# Designing a nanobody against a DUF3343 protein

The starting design was a 122-residue nanobody, set against two helices and the neighbouring strands of a DUF3343 domain-containing protein from Eubacteriales Family XIII. Incertae Sedis. All structures and binding effects described here were computed, not measured.

Target sequence: MSRANLEDSFFAMVFSCTTDTIETERTMQKNFKTMIIPTPREISKSCGFAIRFSDVDEEALVQSARGLEVPHALYRLSAKDEGGMRTARLIEDVS

Starting nanobody: QVQLQESGGGSVQPGGSLTLSCAASGYTDSIYLMGWFRQAPGKENEGVAAIYISTGYTTYADSVKGRFTISRDNAKDTVYLRMNSLKPEDTAIYYCASLVYDYSSGKGYKYWGQGTQVTVSS

A model of the two together, with the target as the first chain:
């Protein structure tokens, strides 16, 4: 796996409302590298902004996400292909 | 409370440029992040770009990277969206939003502007 592919792929957590995005990002940045980003177009529902997680182990992120009480969905976004598109793999959808 | 005033929308031919502005007033010291959303007729709301007010870090939707630039003024109460190489697909109502985080309560708040129309057509 090239360094470019590792840096261009990421995890995204999405919420139905933007205030949940803000509050969750503030909570999780204590233990993870987070950034609020526009929701990737490959994810079909969101409040318009998501939390990007970088440099994180998937299993550690999933375990921490399961402690959240707010509804959310967690995705893995692939690196962009030659057409500029990503694959979004659903990891968890917690209602 | 935060109030937002958007400006700079208009009509332009494909390949053209526009710059949108969003001026924040009220309790602006607590603004955590400002961003732009857009909504085209019959489509879902789409996040476009955001900027962290204190640090200036920026994030962009993939569809606008390399063409759009979000920035802020020195007073940190106005943000701009410079849109270059505009395409018909960029046609939408563009909304400014400010995201506030209250450290004492742990609660987030979102404030919206009224929207400004951008039309890209030949």
């Amino acid at each position: 796996m090239s360094r470019a592919n590792l840096e261009d792929s990421f995890f995204a957590m999405v919420f139905s409302c933007t205030t949940d995005t803000i509050e969750t990002e503030r909570t999780m940045q204590k233990n993870f590298k987070t950034m609020i980003i526009p929701t990737p177009r490959e994810i079909s529902k969101s409040c318009g902004f998501a939390i990007r997680f970088s440099d994180v182990d998937e299993e550690a992120l999933v375990q921490s996400a399961r402690g959240l009480e707010v509804p959310h969905a967690l995705y893995r976004l692939s690196a962009k292909d030659e057409g500029g598109m990503r694959t979004a793999r659903l990891i968890e959808d917690v209602s | 409370q935060v109030q937002l005033q958007e400006s700079g929308g208009g009509s332009v031919q494909p390949g053209g440029s526009l710059t949108l502005s969003c001026a924040a007033s009220g309790y602006t010291d607590s603004i955590y992040l400002m961003g732009w959303f857009r909504q085209a007729p019959g489509k879902e709301n789409e996040g476009v770009a955001a900027i962290y007010i204190s640090t200036g870090y920026t994030t962009y939707a993939d569809s606008v990277k390399g063409r759009f630039t979000i920035s802020r003024d020195n007073a940190k109460d106005t943000v701009y969206l410079r849109m270059n190489s505009l395409k018909p697909e960029d046609t939408a109502i563009y909304y400014c939003a400010s995201l506030v985080y209250d450290y004492s309560s742990g609660k987030g708040y979102k404030y919206w502007g009224q929207g400004t129309q951008v039309t890209v057509s030949s």

Numbering runs sequentially along each chain, without an antibody scheme, and residues are the nanobody's unless assigned to the target.

Tyr32 of CDR1 and Leu99 and Tyr101 of CDR3 covered a target helix around Ile22. In CDR2, Tyr52 and Thr59 hydrogen-bonded to the strand backbone at target Ile36. Framework Phe37 rested against target Gly48 and Phe49, and Asp62 formed salt bridges with target Lys80 and Arg86. This nanobody was the first working design, the base for mutation and comparison.

## Variant 1

Ile53 in CDR2 was mutated to Arg, and in CDR3, Tyr103 to Ser and Gly108 to Ala. Ile53 had made no lasting contact, Tyr103 had leaned on target Arg26, and the Gly108 backbone had hydrogen-bonded to target Glu23.

By the model, the variant was more likely to bind, and it became the working design. Ala108 kept the hydrogen bond and nestled against target Thr19, Ile22 and Glu23, while Arg53 and Ser103 held no contact. The added methyl group plausibly filled a small gap, though its effect was not isolated.

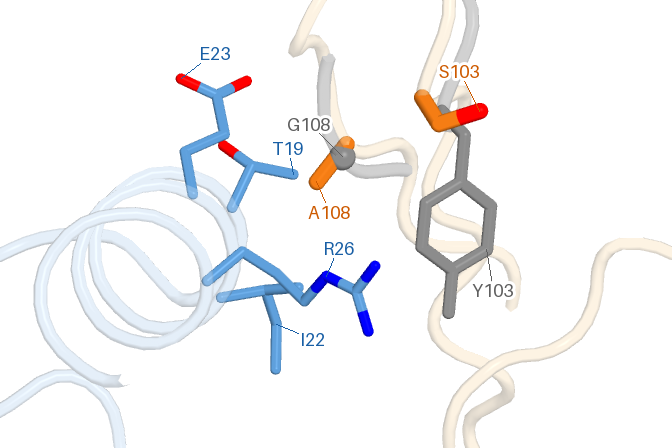
Gly108 to Ala and Tyr103 to Ser near target Thr19, Ile22, Glu23 and Arg26, with old side chains gray, new ones orange and target residues blue. Dashes in these pictures mark polar contacts in a single prediction; only those that persist from model to model count as bonds in the text.

## Variant 2

The mutations were Tyr32 to Asn, Tyr52 to Val, Tyr101 to Glu and Gly106 to Pro. Tyr32 and Tyr101 had both lain against target Ile22 and Arg26, with Tyr32 also hydrogen-bonding to target Glu25 and Gln29. Tyr52 had held target Ile36, and Gly106 in CDR3 had grazed target Glu23.

The model judged binding far less likely and could not place the nanobody reliably. Removing these rings probably stripped away much of its contact surface.

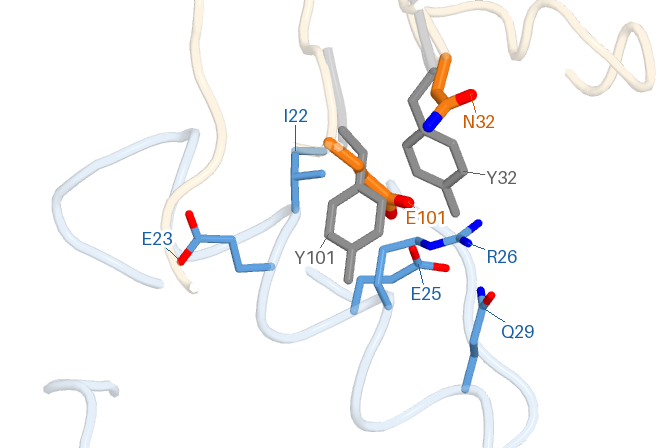
Tyr32 to Asn and Tyr101 to Glu, overlaid on the earlier pose near target Ile22, Glu25 and Arg26.

## Variant 3

Tyr57 in CDR2 went to Leu, alongside Leu99 to Arg, Lys107 to Arg and Tyr109 to Phe in CDR3. Tyr57 had touched target Met35, and Leu99 target Thr18 and Ile22. Lys107 and Tyr109 had only brushed target Glu23 and Thr19, respectively.

Predicted binding became much less likely, with no dependable placement. Arg99 was the chief suspect, since a charge is costly to bury against a nonpolar side chain.

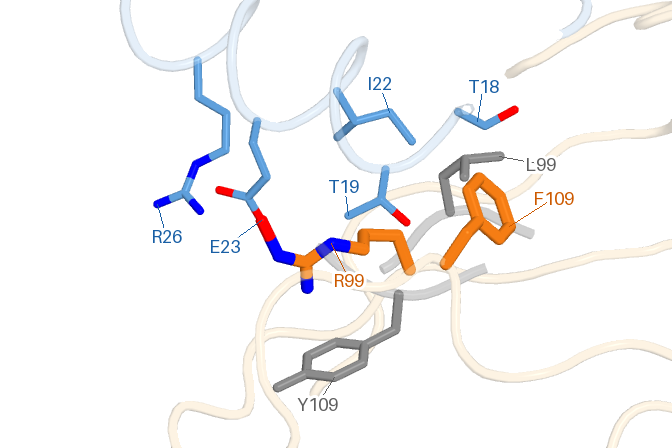
Leu99 to Arg and Tyr109 to Phe near target Thr18, Thr19 and Ile22.

## Variant 4

Within CDR3, Gly106 was changed to His, Lys107 to Val and Lys110 to Asn. The first two had skimmed target Glu23, and Lys110 had rested on target Thr18.

This variant was far less likely to bind in the model. His106 hydrogen-bonded to target Glu23 and Asn110 to target Thr18, but the nanobody shifted. Ala50 left target Phe49 and Thr59 lost its bond to the target strand, losses that may have outweighed the gains.

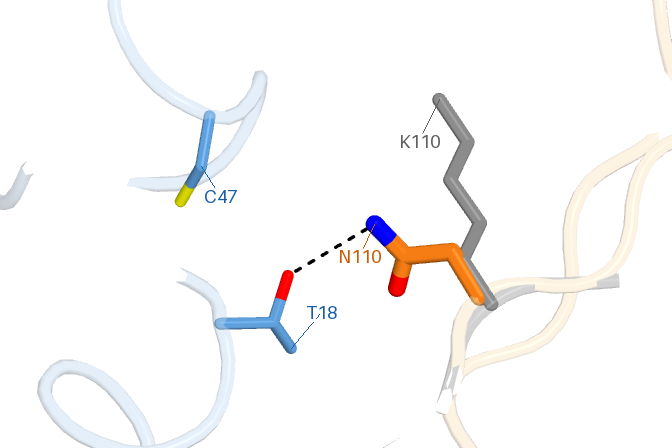
Lys110 to Asn near target Thr18 and Cys47, with the old binder overlaid on the new pose.

## Variant 5

Tyr32 was mutated to Leu, Tyr57 to Lys and Tyr101 to Asp. Tyr57 had contacted target Met35, and the other two had shared target Ile22 and Arg26.

The computed likelihood of binding fell sharply. Leu32 kept only target Ile22, Lys57 scarcely reached target Met35, and the pose moved, breaking Thr59's strand bond. Asp101 formed a salt bridge with target Arg26, but an exposed ion pair competes with water and probably could not replace the lost rings.

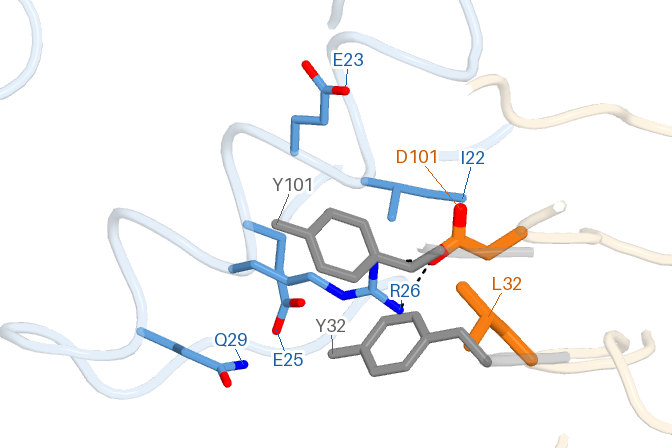
Tyr32 to Leu and Tyr101 to Asp near target Ile22, Glu25 and Arg26.

## Variant 6

Here Tyr32 became Phe, Thr59 became Arg, Leu99 became Ala and Tyr101 became Lys. Thr59 had sat between target Met35 and Ile37, bonded to the strand backbone, while the others had all touched target Ile22.

Binding was predicted to be far less likely, and the docking was uncertain. Phe32 lacked a hydroxyl, Ala99 offered little surface, and Lys101 could have repelled target Arg26; their effects could not be separated.

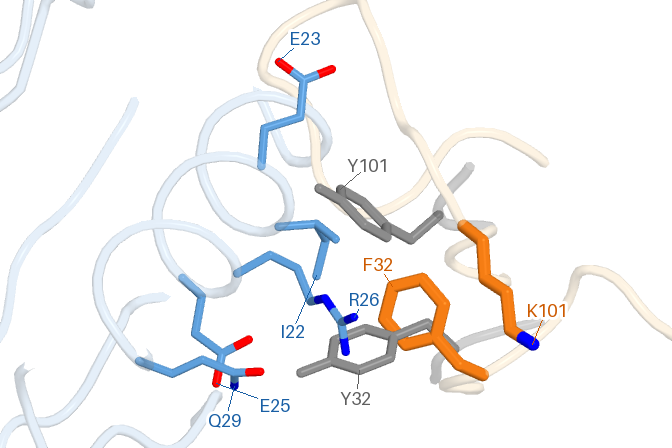
Tyr32 to Phe and Tyr101 to Lys, overlaid on the earlier pose near target Ile22, Glu25 and Arg26.

## Variant 7

This variant combined Tyr57 to Val, Leu99 to Gln and Tyr101 to Gln. Tyr57 had met target Met35, Leu99 target Thr18 and Ile22, and Tyr101 target Ile22 and Arg26.

The model made it much less likely to bind. Val57 kept its contact, but Gln99 lost target Thr18, and Gln101 gave up target Ile22 while hydrogen-bonding to target Arg26. Flexible amides were presumably a poor cover for this partly hydrophobic helix face.

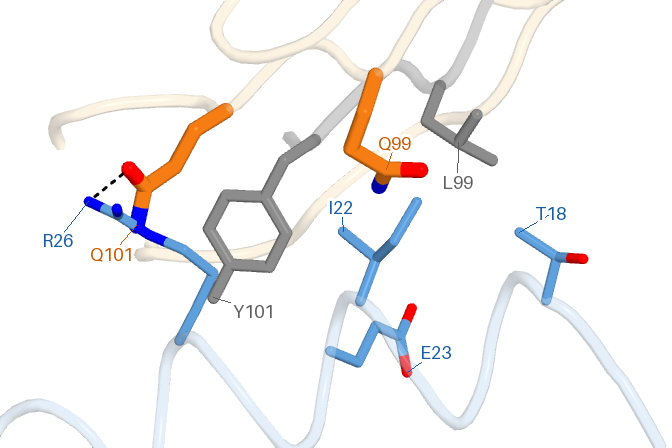
Tyr101 to Gln and Leu99 to Gln near target Thr18, Ile22 and Arg26.

## Variant 8

Met34 in CDR1 was mutated to Thr, Ser54 in CDR2 to Arg, Leu99 to Phe and Lys110 to Glu. The first two had made no lasting contact. Leu99 had touched target Thr18 and Ile22, and Lys110 target Thr18.

Binding was more likely by the model, so all four mutations entered the working design. Phe99 kept leucine's contacts and also reached target Phe49. Glu110 lay against target Thr19, Tyr52 gained a hydrogen bond to target Glu25, and Thr34 and Arg54 stayed out of the interface. A ring spanning helix and strand was a plausible explanation, although Phe99 was not tested alone.

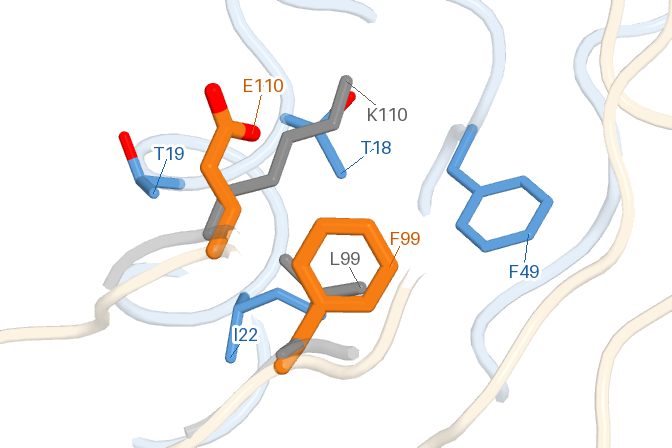
Leu99 to Phe and Lys110 to Glu near target Thr18, Thr19, Ile22 and Phe49.

## Variant 9

The mutations were Tyr52 to Phe, Tyr101 to Asp, Lys107 to Asn and Ala108 to Asn. Tyr52 had hydrogen-bonded to target Glu25 and Ile36. Tyr101 now rested on target Glu23 and Arg26, Lys107 grazed target Glu23, and Ala108 fitted against the same helix.

The variant was far less likely to bind, as modelled, and docked differently. Phe52 moved to target Ile37 and Pro38, Asp101 to target Ser2, and Asn108 to the backbone of target Thr34. Losing the Tyr52 hydroxyl may have helped unseat the original pose.

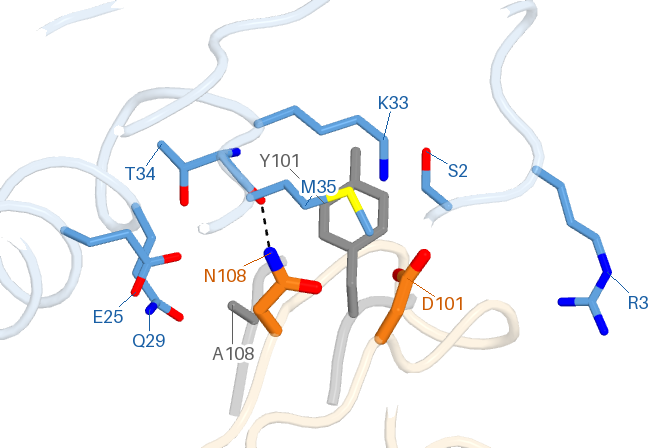
Ala108 to Asn and Tyr101 to Asp near target Ser2 and Thr34, with the old binder overlaid on the new pose.

## Variant 10

Leu33 in CDR1 went to Met, Thr59 to Val, Phe99 to Asn and Tyr101 to Gln. Leu33 had touched target Ile36 and Phe49, Thr59 had bonded to the target strand, and Phe99 and Tyr101 had covered the helix.

The modelled chance of binding dropped steeply, and no trustworthy arrangement emerged. Valine resembles threonine in shape but lacks its hydroxyl, so the strand bond may have been lost along with the aromatic contacts.

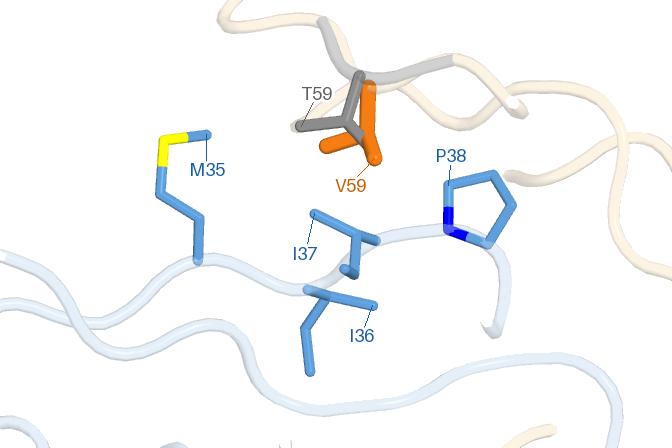
Thr59 to Val, overlaid on the earlier pose near target Met35, Ile36 and Ile37.

## Variant 11

Tyr32 was changed to Leu, Gly35 in CDR1 to Asp and Tyr109 to Val. Tyr32 had engaged target Ile22, Glu25, Arg26 and Gln29, whereas Gly35 had just reached target Phe49, and Tyr109 target Thr19.

By the model, binding was much less likely. Leu32 again held only target Ile22, Phe99 lost target Phe49, and Tyr52 lost its bond to target Glu25. Asp35, which grazed target Thr18, may have disturbed the hydrophobic cluster nearby.

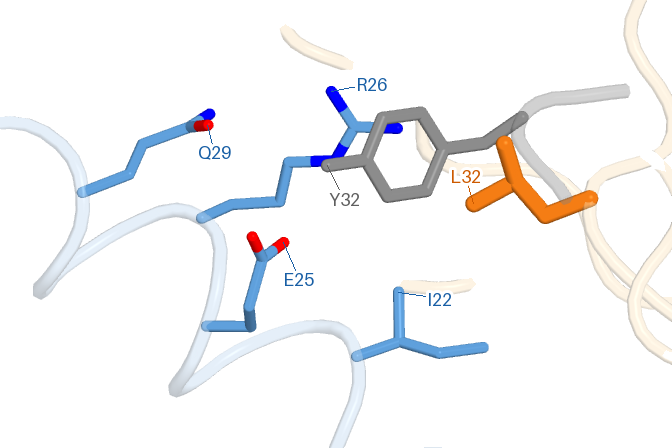
Tyr32 to Leu near target Ile22, Glu25, Arg26 and Gln29.

## Variant 12

Tyr32 became His, Tyr52 became Ile and Tyr109 became Leu. Tyr32 and Tyr52 had both hydrogen-bonded to target Glu25, with Tyr52 also holding target Met35 and Ile36. Tyr109 had brushed target Thr19.

The model rated this variant less likely to bind. His32 retained only target Arg26, Ile52 had no lasting partner, and Leu109 behaved much like its predecessor. Both replacements near target Glu25 apparently lacked tyrosine's reach and hydroxyl.

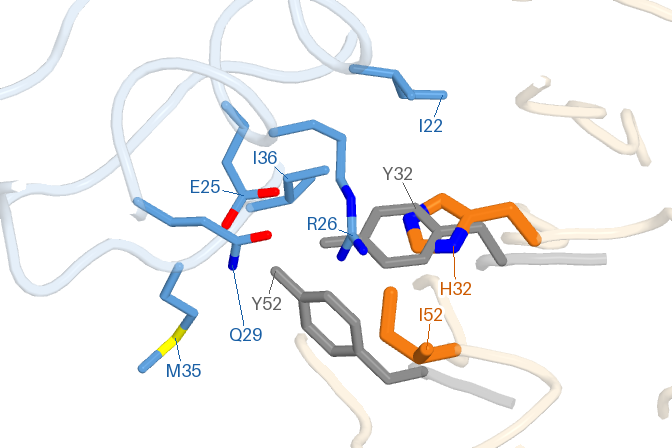
Tyr32 to His and Tyr52 to Ile near target Glu25, Arg26, Met35 and Ile36.

## Variant 13

Tyr32 was mutated to Gly, Tyr101 to Trp and Lys107 to Glu. Both tyrosines had touched target Arg26, with Tyr32 also on target Ile22 and Tyr101 on target Glu23, which Lys107 had grazed.

Predicted binding was far less likely. Gly32 lost hold of the target, Trp101 kept only target Arg26, Glu107 still skimmed target Glu23, and Phe99 slipped off target Phe49. A larger ring at 101 seemingly could not offset the missing side chain at 32.

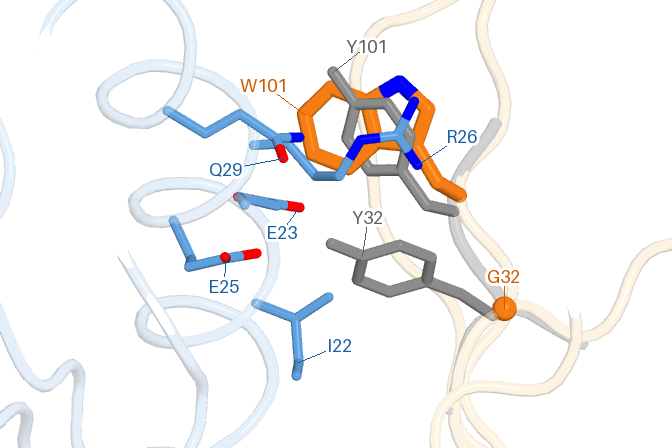
Tyr101 to Trp and Tyr32 to Gly near target Ile22, Glu23 and Arg26.

## Variant 14

CDR3 received Tyr101 to Arg, Gly106 to Trp, Ala108 to Asp and Glu110 to Asp. The first three had lain at or near target Glu23, and Glu110 against target Thr19.

The model found binding much less likely. The nanobody shifted, pulling Tyr32 off target Ile22, Arg26 and Gln29. Arg101 bonded to the backbone of target Thr34, Asp110 paired with target Arg26, and Asp108 ended up beside the like charge of target Glu25. Alanine's snug site probably could not accept a carboxylate.

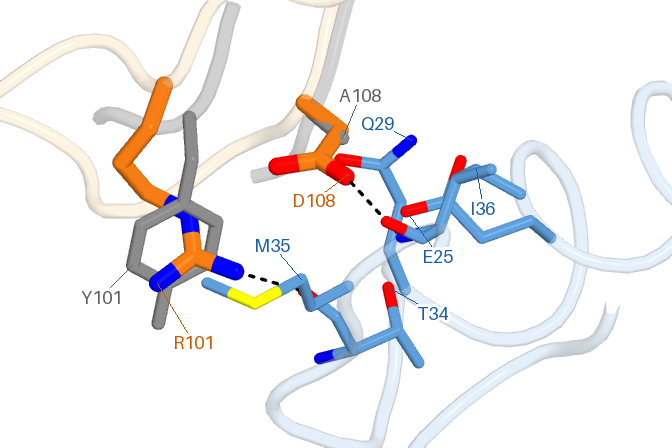
Ala108 to Asp and Tyr101 to Arg near target Glu25, Gln29 and Thr34, with the old binder overlaid on the new pose.

## Variant 15

The mutations were Tyr32 to Phe, Leu33 to Asp, Phe99 to Trp and Gly106 to Gln. Tyr32 had hydrogen-bonded to target Glu25 and Gln29, Leu33 and Phe99 had shared target Phe49, and Gly106 had skimmed target Glu23.

This combination was far less likely to bind by the model, which settled on no clear placement. Asp33 would have brought charge into a hydrophobic patch, and Trp99 may have been too bulky.

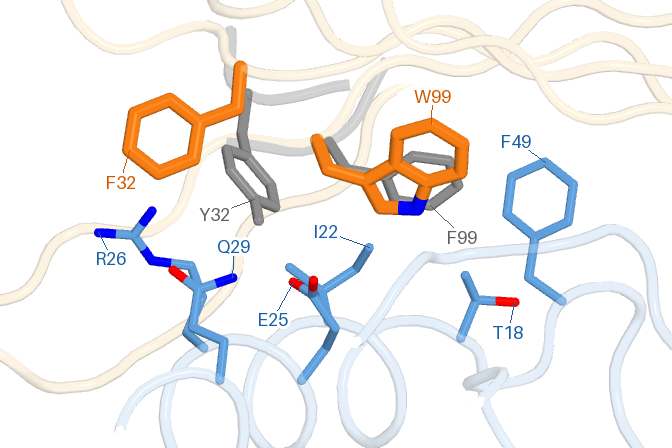
Phe99 to Trp and Tyr32 to Phe, overlaid on the earlier pose near target Ile22, Glu25 and Phe49.

## Variant 16

Leu33 went to Glu, Gly35 to Ala, Tyr52 to Arg and Ala108 to Leu. Leu33 and Tyr52 had contacted target Ile36, Gly35 had grazed target Phe49, and Ala108 had sat against target Thr19, Ile22 and Glu23.

The computed likelihood of binding plunged, and the docking was unreliable. Charged side chains probably suited the nonpolar strand poorly, while Leu108 may have crowded the helix.

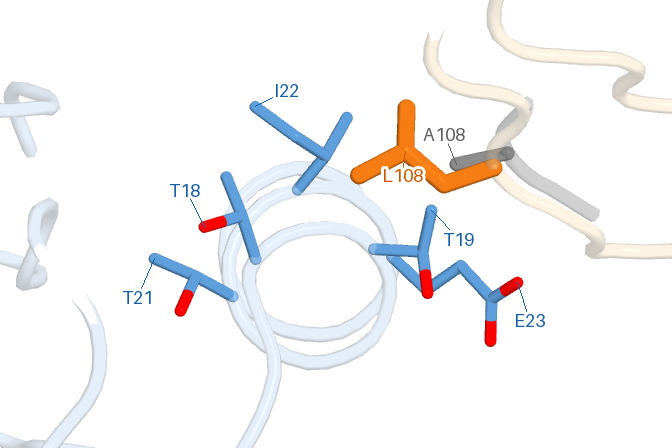
Ala108 to Leu, overlaid on the earlier pose near target Thr19, Ile22 and Glu23.

## Variant 17

Tyr32 and Leu33 were each mutated to Thr, and Ala108 to Ser. Tyr32 and Ala108 had both met target Ile22, and Leu33 had bridged target Ile36 and Phe49.

In the model, the variant was much less likely to bind. Ser108 kept the backbone hydrogen bond but lost target Thr19. Thr32 only brushed target Ile22 and Arg26, and Thr33 made no lasting contact, suggesting that both threonines were too short.

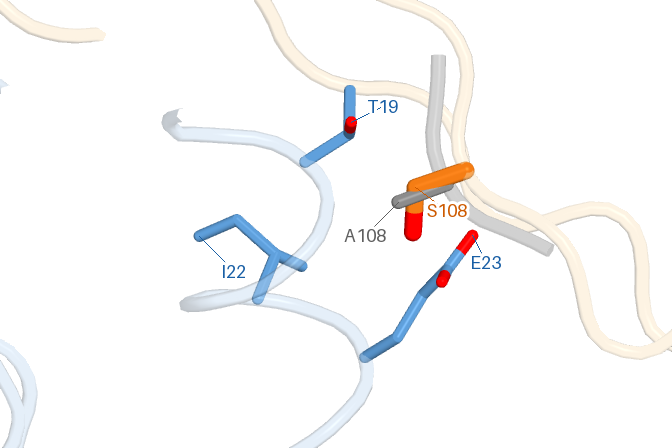
Ala108 to Ser near target Thr19, Ile22 and Glu23.

## The final design and what the target wants

Variant 8 was the best overall, with a confidently modelled interface and a far greater predicted likelihood of binding than the start. It carried Met34 to Thr, Ile53 to Arg, Ser54 to Arg, Leu99 to Phe, Tyr103 to Ser, Gly108 to Ala and Lys110 to Glu.

Final nanobody: QVQLQESGGGSVQPGGSLTLSCAASGYTDSIYLTGWFRQAPGKENEGVAAIYRRTGYTTYADSVKGRFTISRDNAKDTVYLRMNSLKPEDTAIYYCASFVYDSSSGKAYEYWGQGTQVTVSS

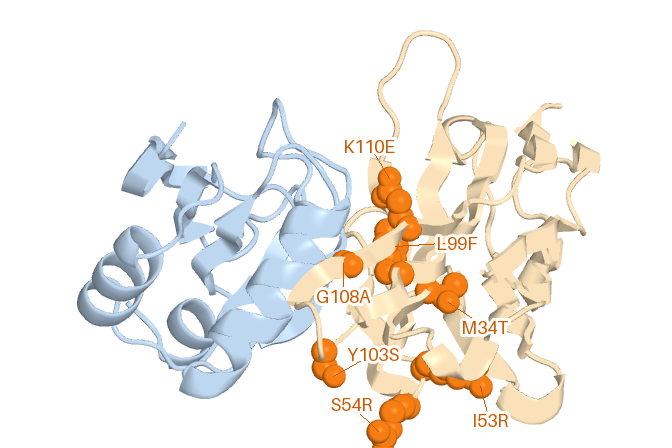
The whole final complex, with the target pale blue, the binder pale orange and side chains differing from the start as orange spheres.

Because mutations came in groups, preferences at single positions were inferences. The predictions favored hydrophobic cover for target Ile22, Ile36 and Phe49, supplied by Leu33 and Phe99, with Phe37 and Ala50 alongside. They favored tyrosine at 32 and 52, where a ring could cover surface while its hydroxyl hydrogen-bonded, and at 101, against target Glu23 and Arg26. Position 108 suited a small alanine close to the helix. Along the target strand, Tyr57 and Thr59 were retained, and Asp62 kept its salt bridges with target Lys80 and Arg86.

The predictions disfavored charged or polar residues at 33 and 99, bulk or charge at 108, and every tested replacement of Tyr32, Tyr52, Thr59 or Tyr101. New hydrogen bonds and salt bridges did not rescue variants that gave up these close-fitting contacts.